# A Nanobody on Flagellar Protein FlgN: Reading the Interface One Mutant at a Time

Target, flagellar protein FlgN from *Dethiobacter* sp. (possibly one domain of it): MFEAVTLIKVMEEERAVMSRLLGVILKEREGIVNCDPALLTECLKEKGKLKASLDDLEKKRATAADEKSLREIMPEADQEEQGKLVSLQLDLKVSAREARALSMANILLFKQSLSFMEQLWQGIWDSKGQHYNESGEMAGSPLTGKLVSSSA

Starting nanobody, numbered straight along the chain rather than by an antibody scheme: EVQLVESGGGLVRAGGSLRLSCAASLRISFRAIFAMGWFRQDPGKEREFVAAIEGSDGSTSYPDSVKGRFTISKDNARNAVYLQMNNLKPEDTAVYYCAVNFDGSLGESGYAYWGQGTQVTVSS

Here is the predicted structure of the unmutated complex.
């Protein structure tokens, strides 16, 4: 049985969880930029909880709507309830779009950060190799009779 | 990144009015934000809550010190929040900050992103 008040309450909860998810995605971006693995780990845990909550709320929304579309529900709601439902649907659509866009931007940013670290490491490795090659004997080292340990 | 930019501050005589504006530089829809707020702070003092507006239903909140004189509003189409300040008093002199709350926590701790602030000075 459909009750607009119940549906509105579920959608309001969904909106709140979506807002929290956006906040966590923004914190995740800060963690990537600042190379902060503790923050990234915290954000991963929070995102998991929030996504599970959204899955549960989506099921509750479908049940509260008696599996009907918003178009099918509107005749059964009064004018104030109709306004809230339309506004909440828009809020949820916008929030989902923003969360998806920010998540994709974070994935790209994270890949760029890993690629930069990989290039930096390759540069260190090349420099170290050139140092060995250029210093076939370690310059300035008294090498007579001593075992020279390789650094790497 | 979310960056908030305040504007509209300045010098005004007691009894006058100012309208502060806050815009996000990153395209985050205010429809997706739990609440937007205004805070103020004098140097060396604790930050004070001034006004908040909820993203969902537009409900507003004010402390007694500004209630009836200040009005917060938002424009979702322009992605902006405003603070209309009327009947200004010298004690309203402060740096005013815009902030956004994503997580719904009460009080200042729920506001994760802050602007750089705009100075409001009220002379006698």
């Amino acid at each position: 049985m459909f009750e607009a008040v119940t549906l509105i309450k579920v959608m309001e909860e969904e909106r709140a969880v979506m807002s929290r998810l956006l906040g966590v995605i923004l914190k995740e971006r800060e963690g990537i930029v600042n190379c902060d693995p503790a923050l990234l780990t915290e954000c991963l845990k929070e995102k998991g909880k929030l996504k599970a909550s959204l899955d549960d709320l989506e099921k509750k929304r479908a049940t509260a709507a008696d599996e009907k579309s918003l178009r099918e529900i509107m005749p059964e709601a009064d004018q104030e309830e109709q306004g809230k439902l339309v506004s909440l649907q828009l809020d949820l659509k916008v929030s989902a779009r923003e969360a998806r866009a920010l998540s994709m931007a974070n994935i790209l940013l994270f890949k760029q950060s890993l690629s930069f670290m990989e290039q930096l490491w390759q540069g260190i490795w090349d420099s170290k190799g050139q140092h060995y090659n250029e210093s076939g004997e370690m310059a300035g080292s008294p090498l007579t009779g001593k075992l020279v340990s390789s650094s790497a | 990144e979310v960056q908030l930019v305040e504007s509209g501050g300045g010098l005004v005589r007691a009894g006058g009015s100012l309208r502060l504006s806050c815009a996000a530089s990153l395209r985050i829809s205010f429809r997706a934000i739990f609440a937007m707020g205004w805070f103020r702070q004098d140097p060396g003092k604790e930050r004070e809550f001034v006004a908040a507006i909820e993203g969902s239903d537009g409900s507003t909140s004010y402390p007694d010190s500004v209630k009836g004189r200040f009005t917060i509003s938002k424009d979702n189409a322009r992605n902006a929040v405003y603070l209309q300040m009327n009947n200004l008093k010298p004690e309203d002199t402060a740096v005013y900050y815009c902030a956004v709350n994503f997580d719904g926590s009460l009080g200042e701790s729920g506001y994760a992103y802050w602007g750089q602030g705009t100075q409001v000075t009220v002379s006698s």

Nothing here was measured: the structures are computed models, and every verdict on binding comes from a predicted interface score.

## CDR1 and CDR2, beside Arg15 and Asp91

The first mutant carried R31K, in the binder's CDR1. With R31K, the binder may well bind the target far less avidly, according to the prediction, so the starting design remained the incumbent. Arg31 had formed a salt bridge with the target's Asp91 and lain against its Leu90, while its backbone hydrogen-bonded to the target's Arg15. The model gave no reliable placement for Lys31. Lysine keeps the positive charge, so charge alone was probably not enough; arginine's larger, flatter end group may serve Asp91 and Leu90 together in a way lysine cannot.

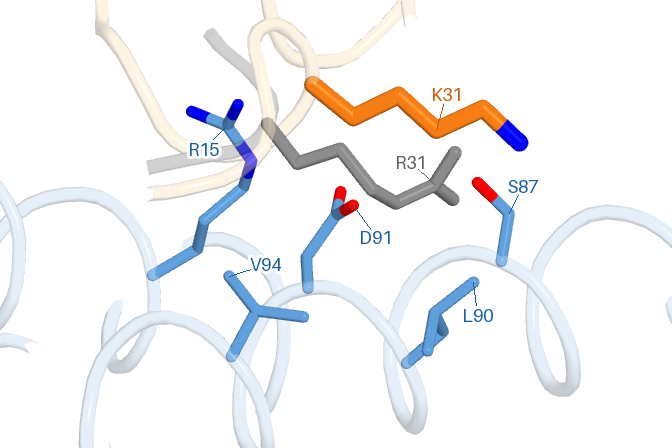
R31K modelled onto the earlier pose, with the old side chain in gray, the new one in orange and target residues, including Arg15, Leu90 and Asp91, in blue. Each close-up shows one of several predicted models, with close polar atoms joined by dashes; only those that persist from model to model count as bonds in the text.

Next came G55D, in CDR2. It left the binder's predicted hold on the target looser than the incumbent's, and the change was dropped. Gly55 had only grazed the target's Arg15. An acid facing an arginine looks attractive on paper, yet the prediction went the other way, and with no dependable pose for Asp55 the contacts cannot say why. One possibility is that there was little room for any side chain where glycine had none.

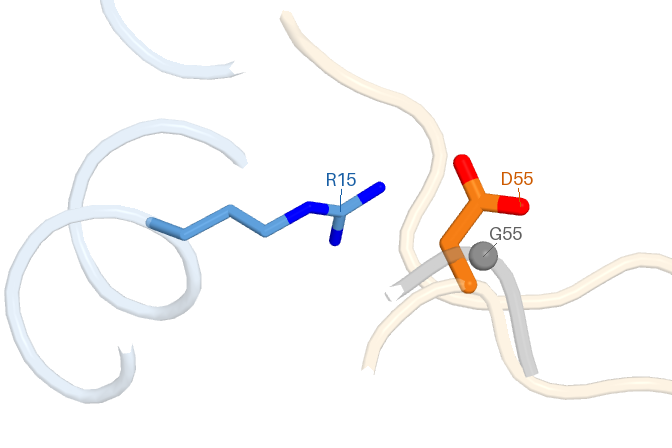
G55D modelled onto the earlier pose, beside the target's Arg15.

## CDR3, beside Leu26 and Glu30

The Y113M mutant altered a residue late in CDR3. With Y113M in place, predicted binding fell, and Tyr113 was kept. That tyrosine had rested against the target's Leu26 and Glu30 and hydrogen-bonded to Glu30. Met113 could not be placed with confidence. Methionine is greasy enough to suit Leu26, but its side chain is a poor hydrogen-bonding partner for Glu30, which may be what cost the mutant.

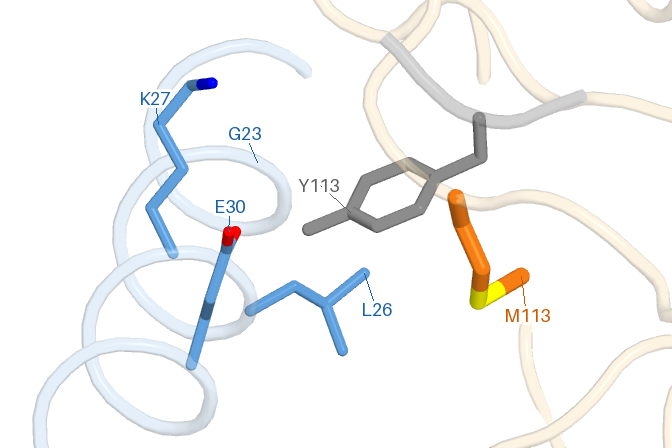
Y113M beside the target's Gly23, Leu26, Lys27 and Glu30.

## From CDR2 across to Ser95 and Glu98

Position 55 was then changed to proline. Computed for G55P versus the incumbent, the outcome was strongly negative for binding, so Gly55 stayed. Again the starting point was a glycine just brushing the target's Arg15, and again the new residue had no trustworthy pose. Proline carries no charge, so what it shares with the aspartate tried earlier is added bulk, a plausible common problem.

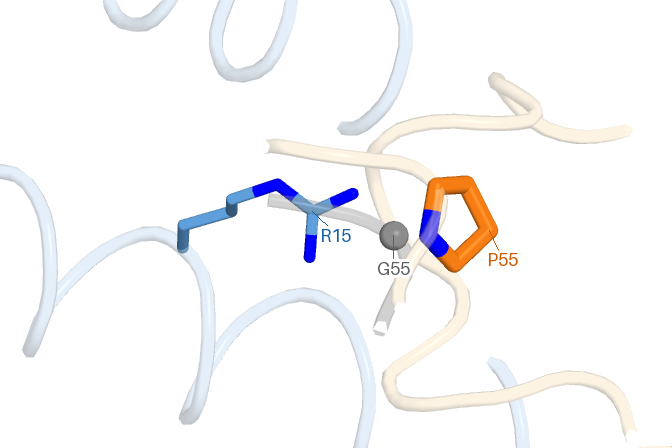
G55P modelled onto the earlier pose, beside the target's Arg15.

S29K, in CDR1, followed. With this change the binder may well bind the target much less avidly, by the model's estimate, and it was not carried forward. Ser29 had sat at the margin of the interface, only lightly touching the target's Val94 and Glu98. A lysine there might have been expected to attract Glu98, but no confident placement emerged to show whether it did. Its long, charged chain may simply have suited the greasy surroundings of Val94 badly.

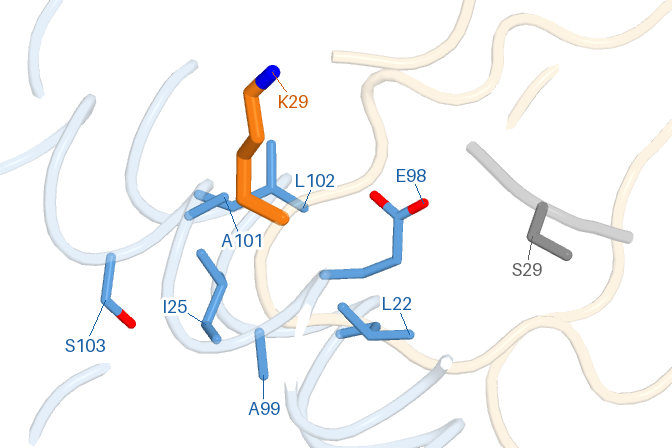
S29K modelled onto the earlier pose, near the target's Glu98, Ala99 and Leu102.

One mutant combined two changes, A32S in CDR1 and E54R in CDR2. Together, A32S and E54R left the binder's predicted hold on the target much tighter than the incumbent's, and this pair became the new incumbent. Ala32 had only lain against the target's Ser95. Ser32 kept that contact, hydrogen-bonded to the target's Glu98, and its backbone hydrogen-bonded to the target's Ser19. Position 54 made no steady contact with the target before or after. Serine's hydroxyl offers Glu98 a polar partner that alanine lacks, but since the changes arrived together, neither can be given the credit.

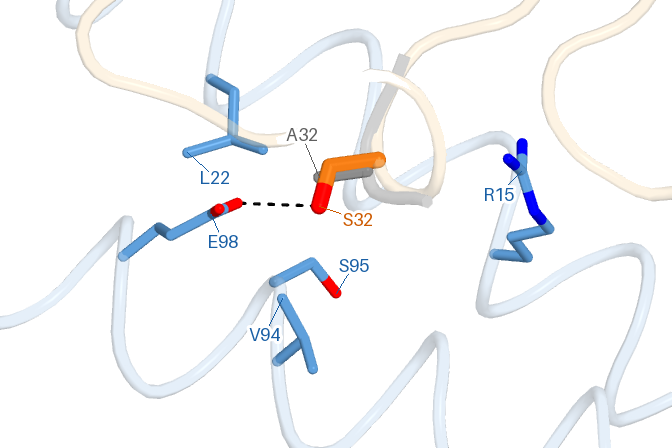
A32S beside the target's Ser19-side neighbors Arg15 and Leu22, and Val94, Ser95 and Glu98.

With Ser32 now in the incumbent, S32D was tried. With S32D in place, predicted binding fell steeply, and Ser32 was retained. The serine's contacts with the target's Ser19, Ser95 and Glu98 were all at stake, and the model offered no settled pose for Asp32. The likely trouble is charge: aspartate and Glu98 are both normally negative and should repel each other.

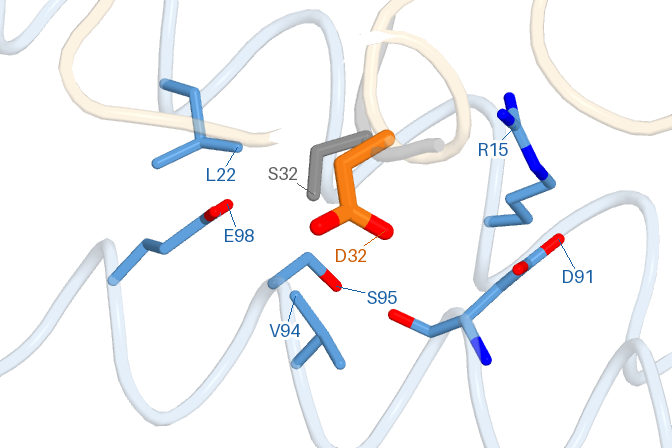
S32D modelled onto the earlier pose, near the target's Asp91, Ser95 and Glu98.

The same position was also changed to glycine. Computed for S32G versus the incumbent, the outcome was strongly negative for binding, and the change was discarded. Gly32 had no reliable pose either. Glycine has no side chain, so it can neither hydrogen-bond to Glu98 through a hydroxyl nor fill the space beside Ser95. Arg54 was still present in this mutant, so it was evidently not sufficient by itself to preserve the predicted gain.

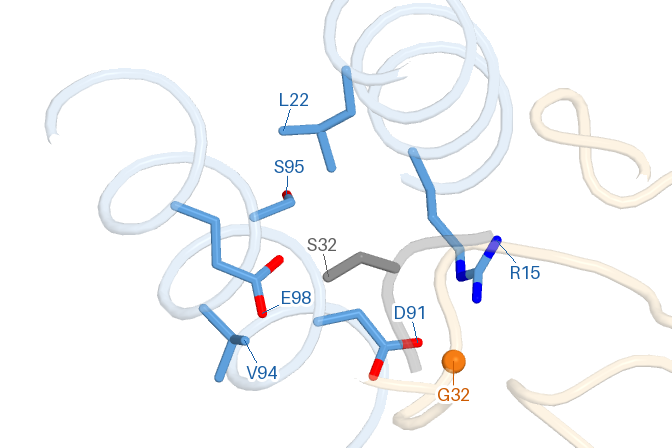
S32G modelled onto the earlier pose, near the target's Val94, Ser95 and Glu98.

## The middle of the interface, around Arg15 and Ser19

F34V replaced a CDR1 phenylalanine with a smaller greasy residue. With F34V, the binder may well bind the target far less avidly, the model predicted, so Phe34 stayed. Its backbone had hydrogen-bonded to the target's Ser19; Val34 only skimmed that serine. Nearby, the binder's Ser32 gained a hydrogen bond to the target's Ser95 but no longer lay snugly against it. Because the lost bond came from the backbone, the side chain's role was probably indirect, with the bulkier phenylalanine helping to keep the loop in place.

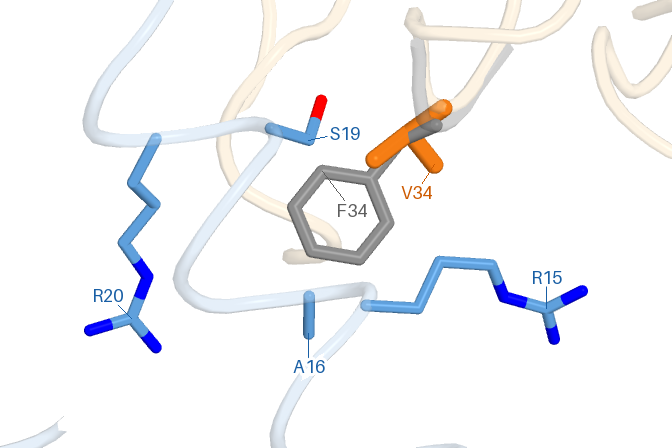
F34V beside the target's Arg15, Ala16, Ser19 and Arg20.

G55P was then tested in the new background, which carried Arg54 and Ser32. It left the binder's predicted hold on the target looser than the incumbent's, and glycine was kept. This time there was a pose, but Pro55 made no steady contact with the target. Elsewhere, the binder's Val2 lost the target's Leu26, Arg31 lost its backbone hydrogen bond to Arg15, and Ser32 lost its packing against Ser95. The binder's Arg27 and Arg31 picked up contacts with the target's Arg29 and Val94, while its Arg54 came close to the like-charged Arg15. That repulsion cannot explain the earlier proline result, when position 54 was glutamate; proline's extra bulk fits both.

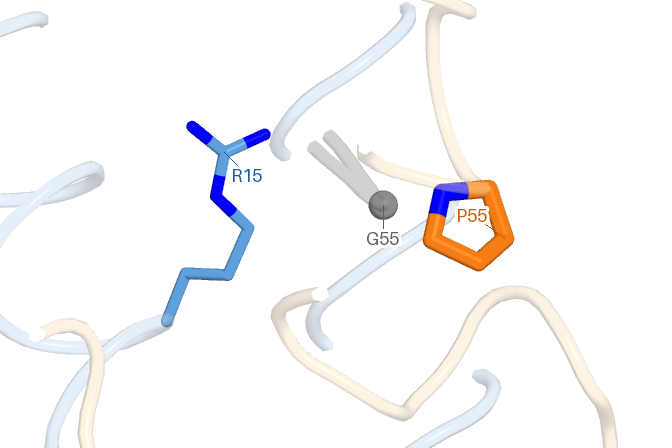
G55P in the updated background, beside the target's Arg15.

## CDR3 again, from Ser19 to Glu30

Y113N returned to the tyrosine near the end of CDR3. With Y113N in place, predicted binding fell sharply, and the incumbent was unchanged. Tyr113 still lay against the target's Leu26 and Glu30 and hydrogen-bonded to Glu30, while Asn113 had no dependable pose. Asparagine can hydrogen-bond but is small and polar, a poor match for Leu26. Methionine had the opposite shortcoming, which suggests that tyrosine's mixture of greasy ring and polar hydroxyl is what suits this spot.

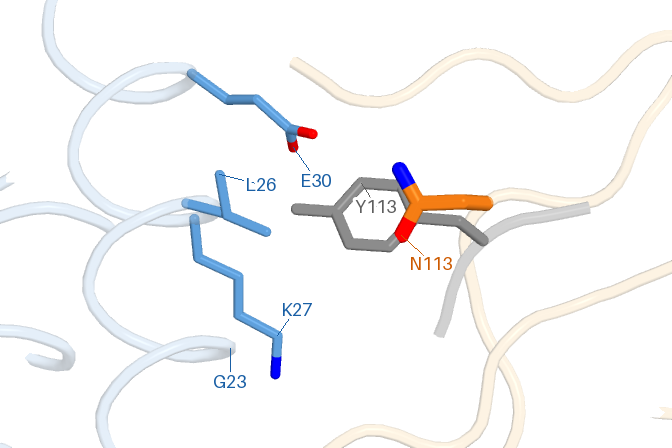
Y113N modelled onto the earlier pose, near the target's Gly23, Leu26, Lys27 and Glu30.

Another mutant paired S32Q in CDR1 with F102M in CDR3. Computed for S32Q and F102M versus the incumbent, the outcome was strongly negative for binding, and both changes were abandoned. Ser32 had its contacts with the target's Ser19, Ser95 and Glu98. Phe102 lay against the target's Ser19, Leu22, Gly23 and Leu26, and its backbone hydrogen-bonded to Ser19 and Arg20. Neither replacement was placed reliably. Glutamine is bulkier than serine and methionine lacks phenylalanine's ring, but the blame cannot be divided between them.

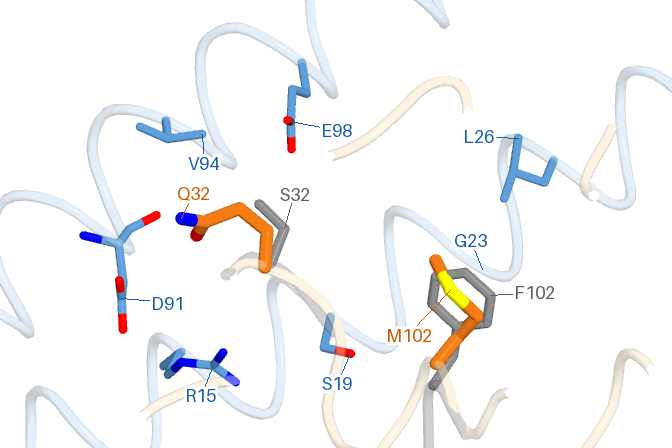
S32Q and F102M modelled onto the earlier pose, near the target's Ser19, Leu26, Val94 and Glu98.

S105K, also in CDR3, put a positive charge in place of a small polar residue. With S105K, the binder may well bind the target more avidly, the prediction said, and the mutant became the incumbent. Neither Ser105 nor Lys105 made a steady contact with the target, so the contacts do not explain the gain. Charge can act beyond touching distance, but nothing here tests that idea.

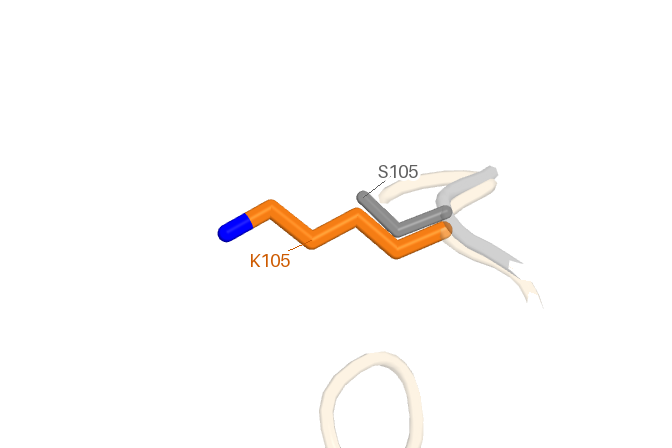
S105K, with no target residue close enough to be drawn.

## CDR1, from the leucines to Arg15

I28T altered the CDR1 residue facing the target's leucines. It left the binder's predicted hold on the target much looser than the incumbent's, and Ile28 was kept. The isoleucine had nestled against the target's Leu22, Leu26 and Leu102; Thr28 could not be placed with confidence. Threonine is smaller and more polar, so it probably gives those leucines less greasy surface to bury.

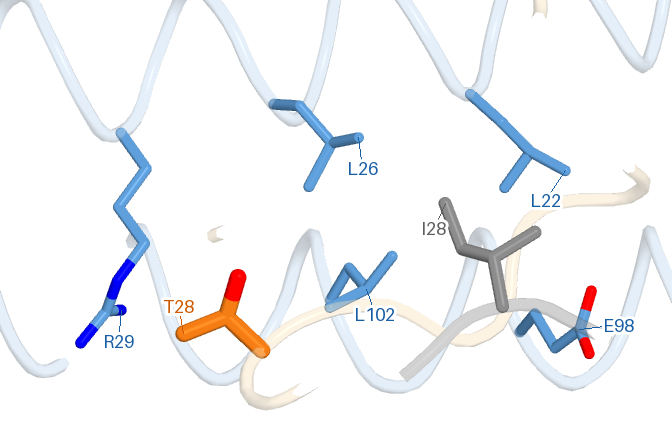
I28T modelled onto the earlier pose, near the target's Leu22, Leu26, Glu98 and Leu102.

I33A trimmed another CDR1 isoleucine. With I33A in place, predicted binding dropped heavily, and the change was rejected. Ile33's recorded contact was a backbone hydrogen bond to the target's Arg15, and the model gave no firm pose for Ala33. Alanine has a backbone too, so the loss is more likely indirect: the smaller side chain may have supported the loop less well, much as suggested for Phe34.

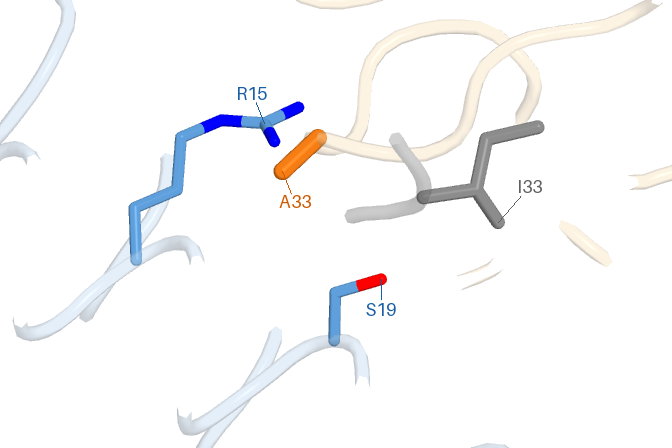
I33A modelled onto the earlier pose, beside the target's Arg15 and Ser19.

A35G came two positions along the same stretch. Computed for A35G versus the incumbent, the outcome was positive for binding, and the mutant became the new incumbent. Position 35 made no steady contact with the target before or after, but the backbone of the binder's Phe30 gained a hydrogen bond to the target's Arg15. Removing alanine's small side chain may have let the loop settle slightly differently, though that remains a guess.

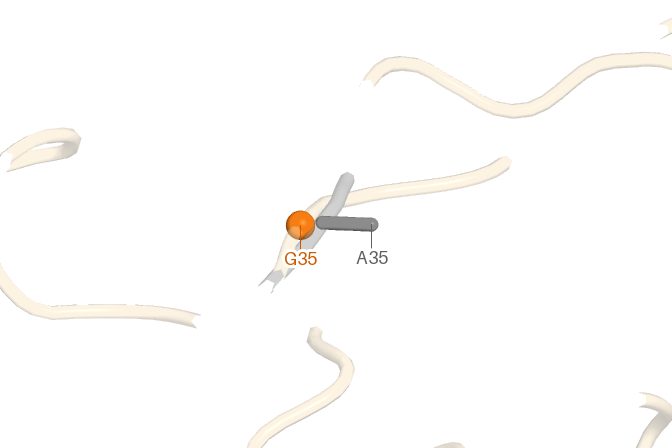
A35G, with no target residue close enough to be drawn.

G55P was tried once more, now alongside Gly35 and Lys105. With G55P, the binder may well bind the target far less avidly, the model predicted, and Gly55 held its place. Pro55 again found no steady contact. Phe30 lost its new backbone hydrogen bond to the target's Arg15, while Arg31 and Ser32 lost their packing against Asp91 and Ser95. The binder's Arg27 moved against the target's Leu26 and Arg29, the latter a meeting of like charges. Proline's bulk remains the simplest reading across all three backgrounds.

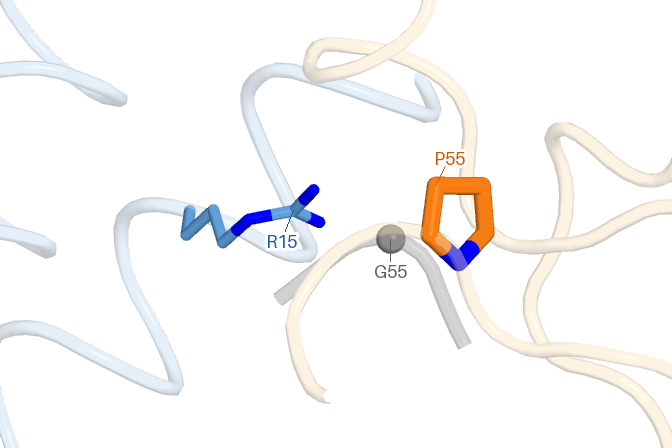
G55P in the latest background, beside the target's Arg15.

## The design that came out ahead

The overall best was the incumbent carrying A32S, E54R, S105K and A35G. It was predicted to bind far better than the starting design, with only moderate confidence in its modelled interface.

Final nanobody: EVQLVESGGGLVRAGGSLRLSCAASLRISFRSIFGMGWFRQDPGKEREFVAAIRGSDGSTSYPDSVKGRFTISKDNARNAVYLQMNNLKPEDTAVYYCAVNFDGKLGESGYAYWGQGTQVTVSS

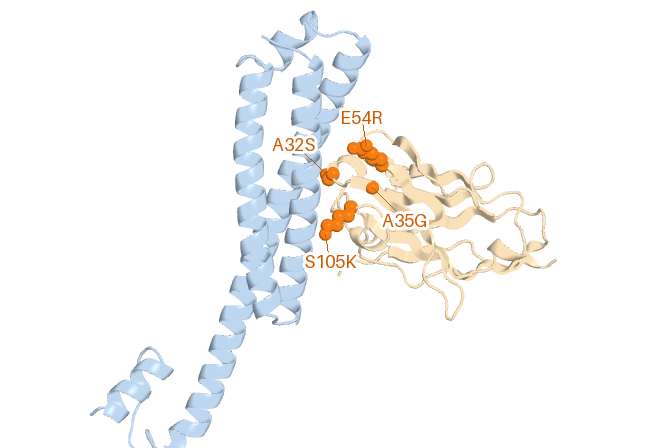
The whole final complex, with the target in pale blue, the binder in pale orange and the side chains that differ from the start as orange spheres.

## What this target wants from a binder

The predictions favor a CDR1 that does several jobs. Position 28 should be greasy, to cover the target's Leu22, Leu26 and Leu102. Position 31 should be arginine, for Asp91 and Leu90; lysine's matching charge did not suffice. Position 32 suits a small side chain with a hydroxyl, near Ser95 and Glu98, and an acid or a bare glycine is best avoided. Large greasy residues at 33 and 34 seem to support backbone bonds to Arg15 and Ser19. Position 29 is better left small than given a lysine.

In CDR3, tyrosine at 113 serves both Leu26 and Glu30, and replacements offering only half of that chemistry did worse. Phenylalanine at 102 has extensive contacts, but it was only tested together with a change at 32, so its importance is likely rather than shown. In CDR2, glycine at 55 is worth keeping, since both aspartate and proline were predicted to weaken binding.

Glycine at 35 and lysine at 105 were each favored without touching the target, a reminder that useful changes can lie outside the contact surface. Arginine at 54 arrived with Ser32, so its own value remains open.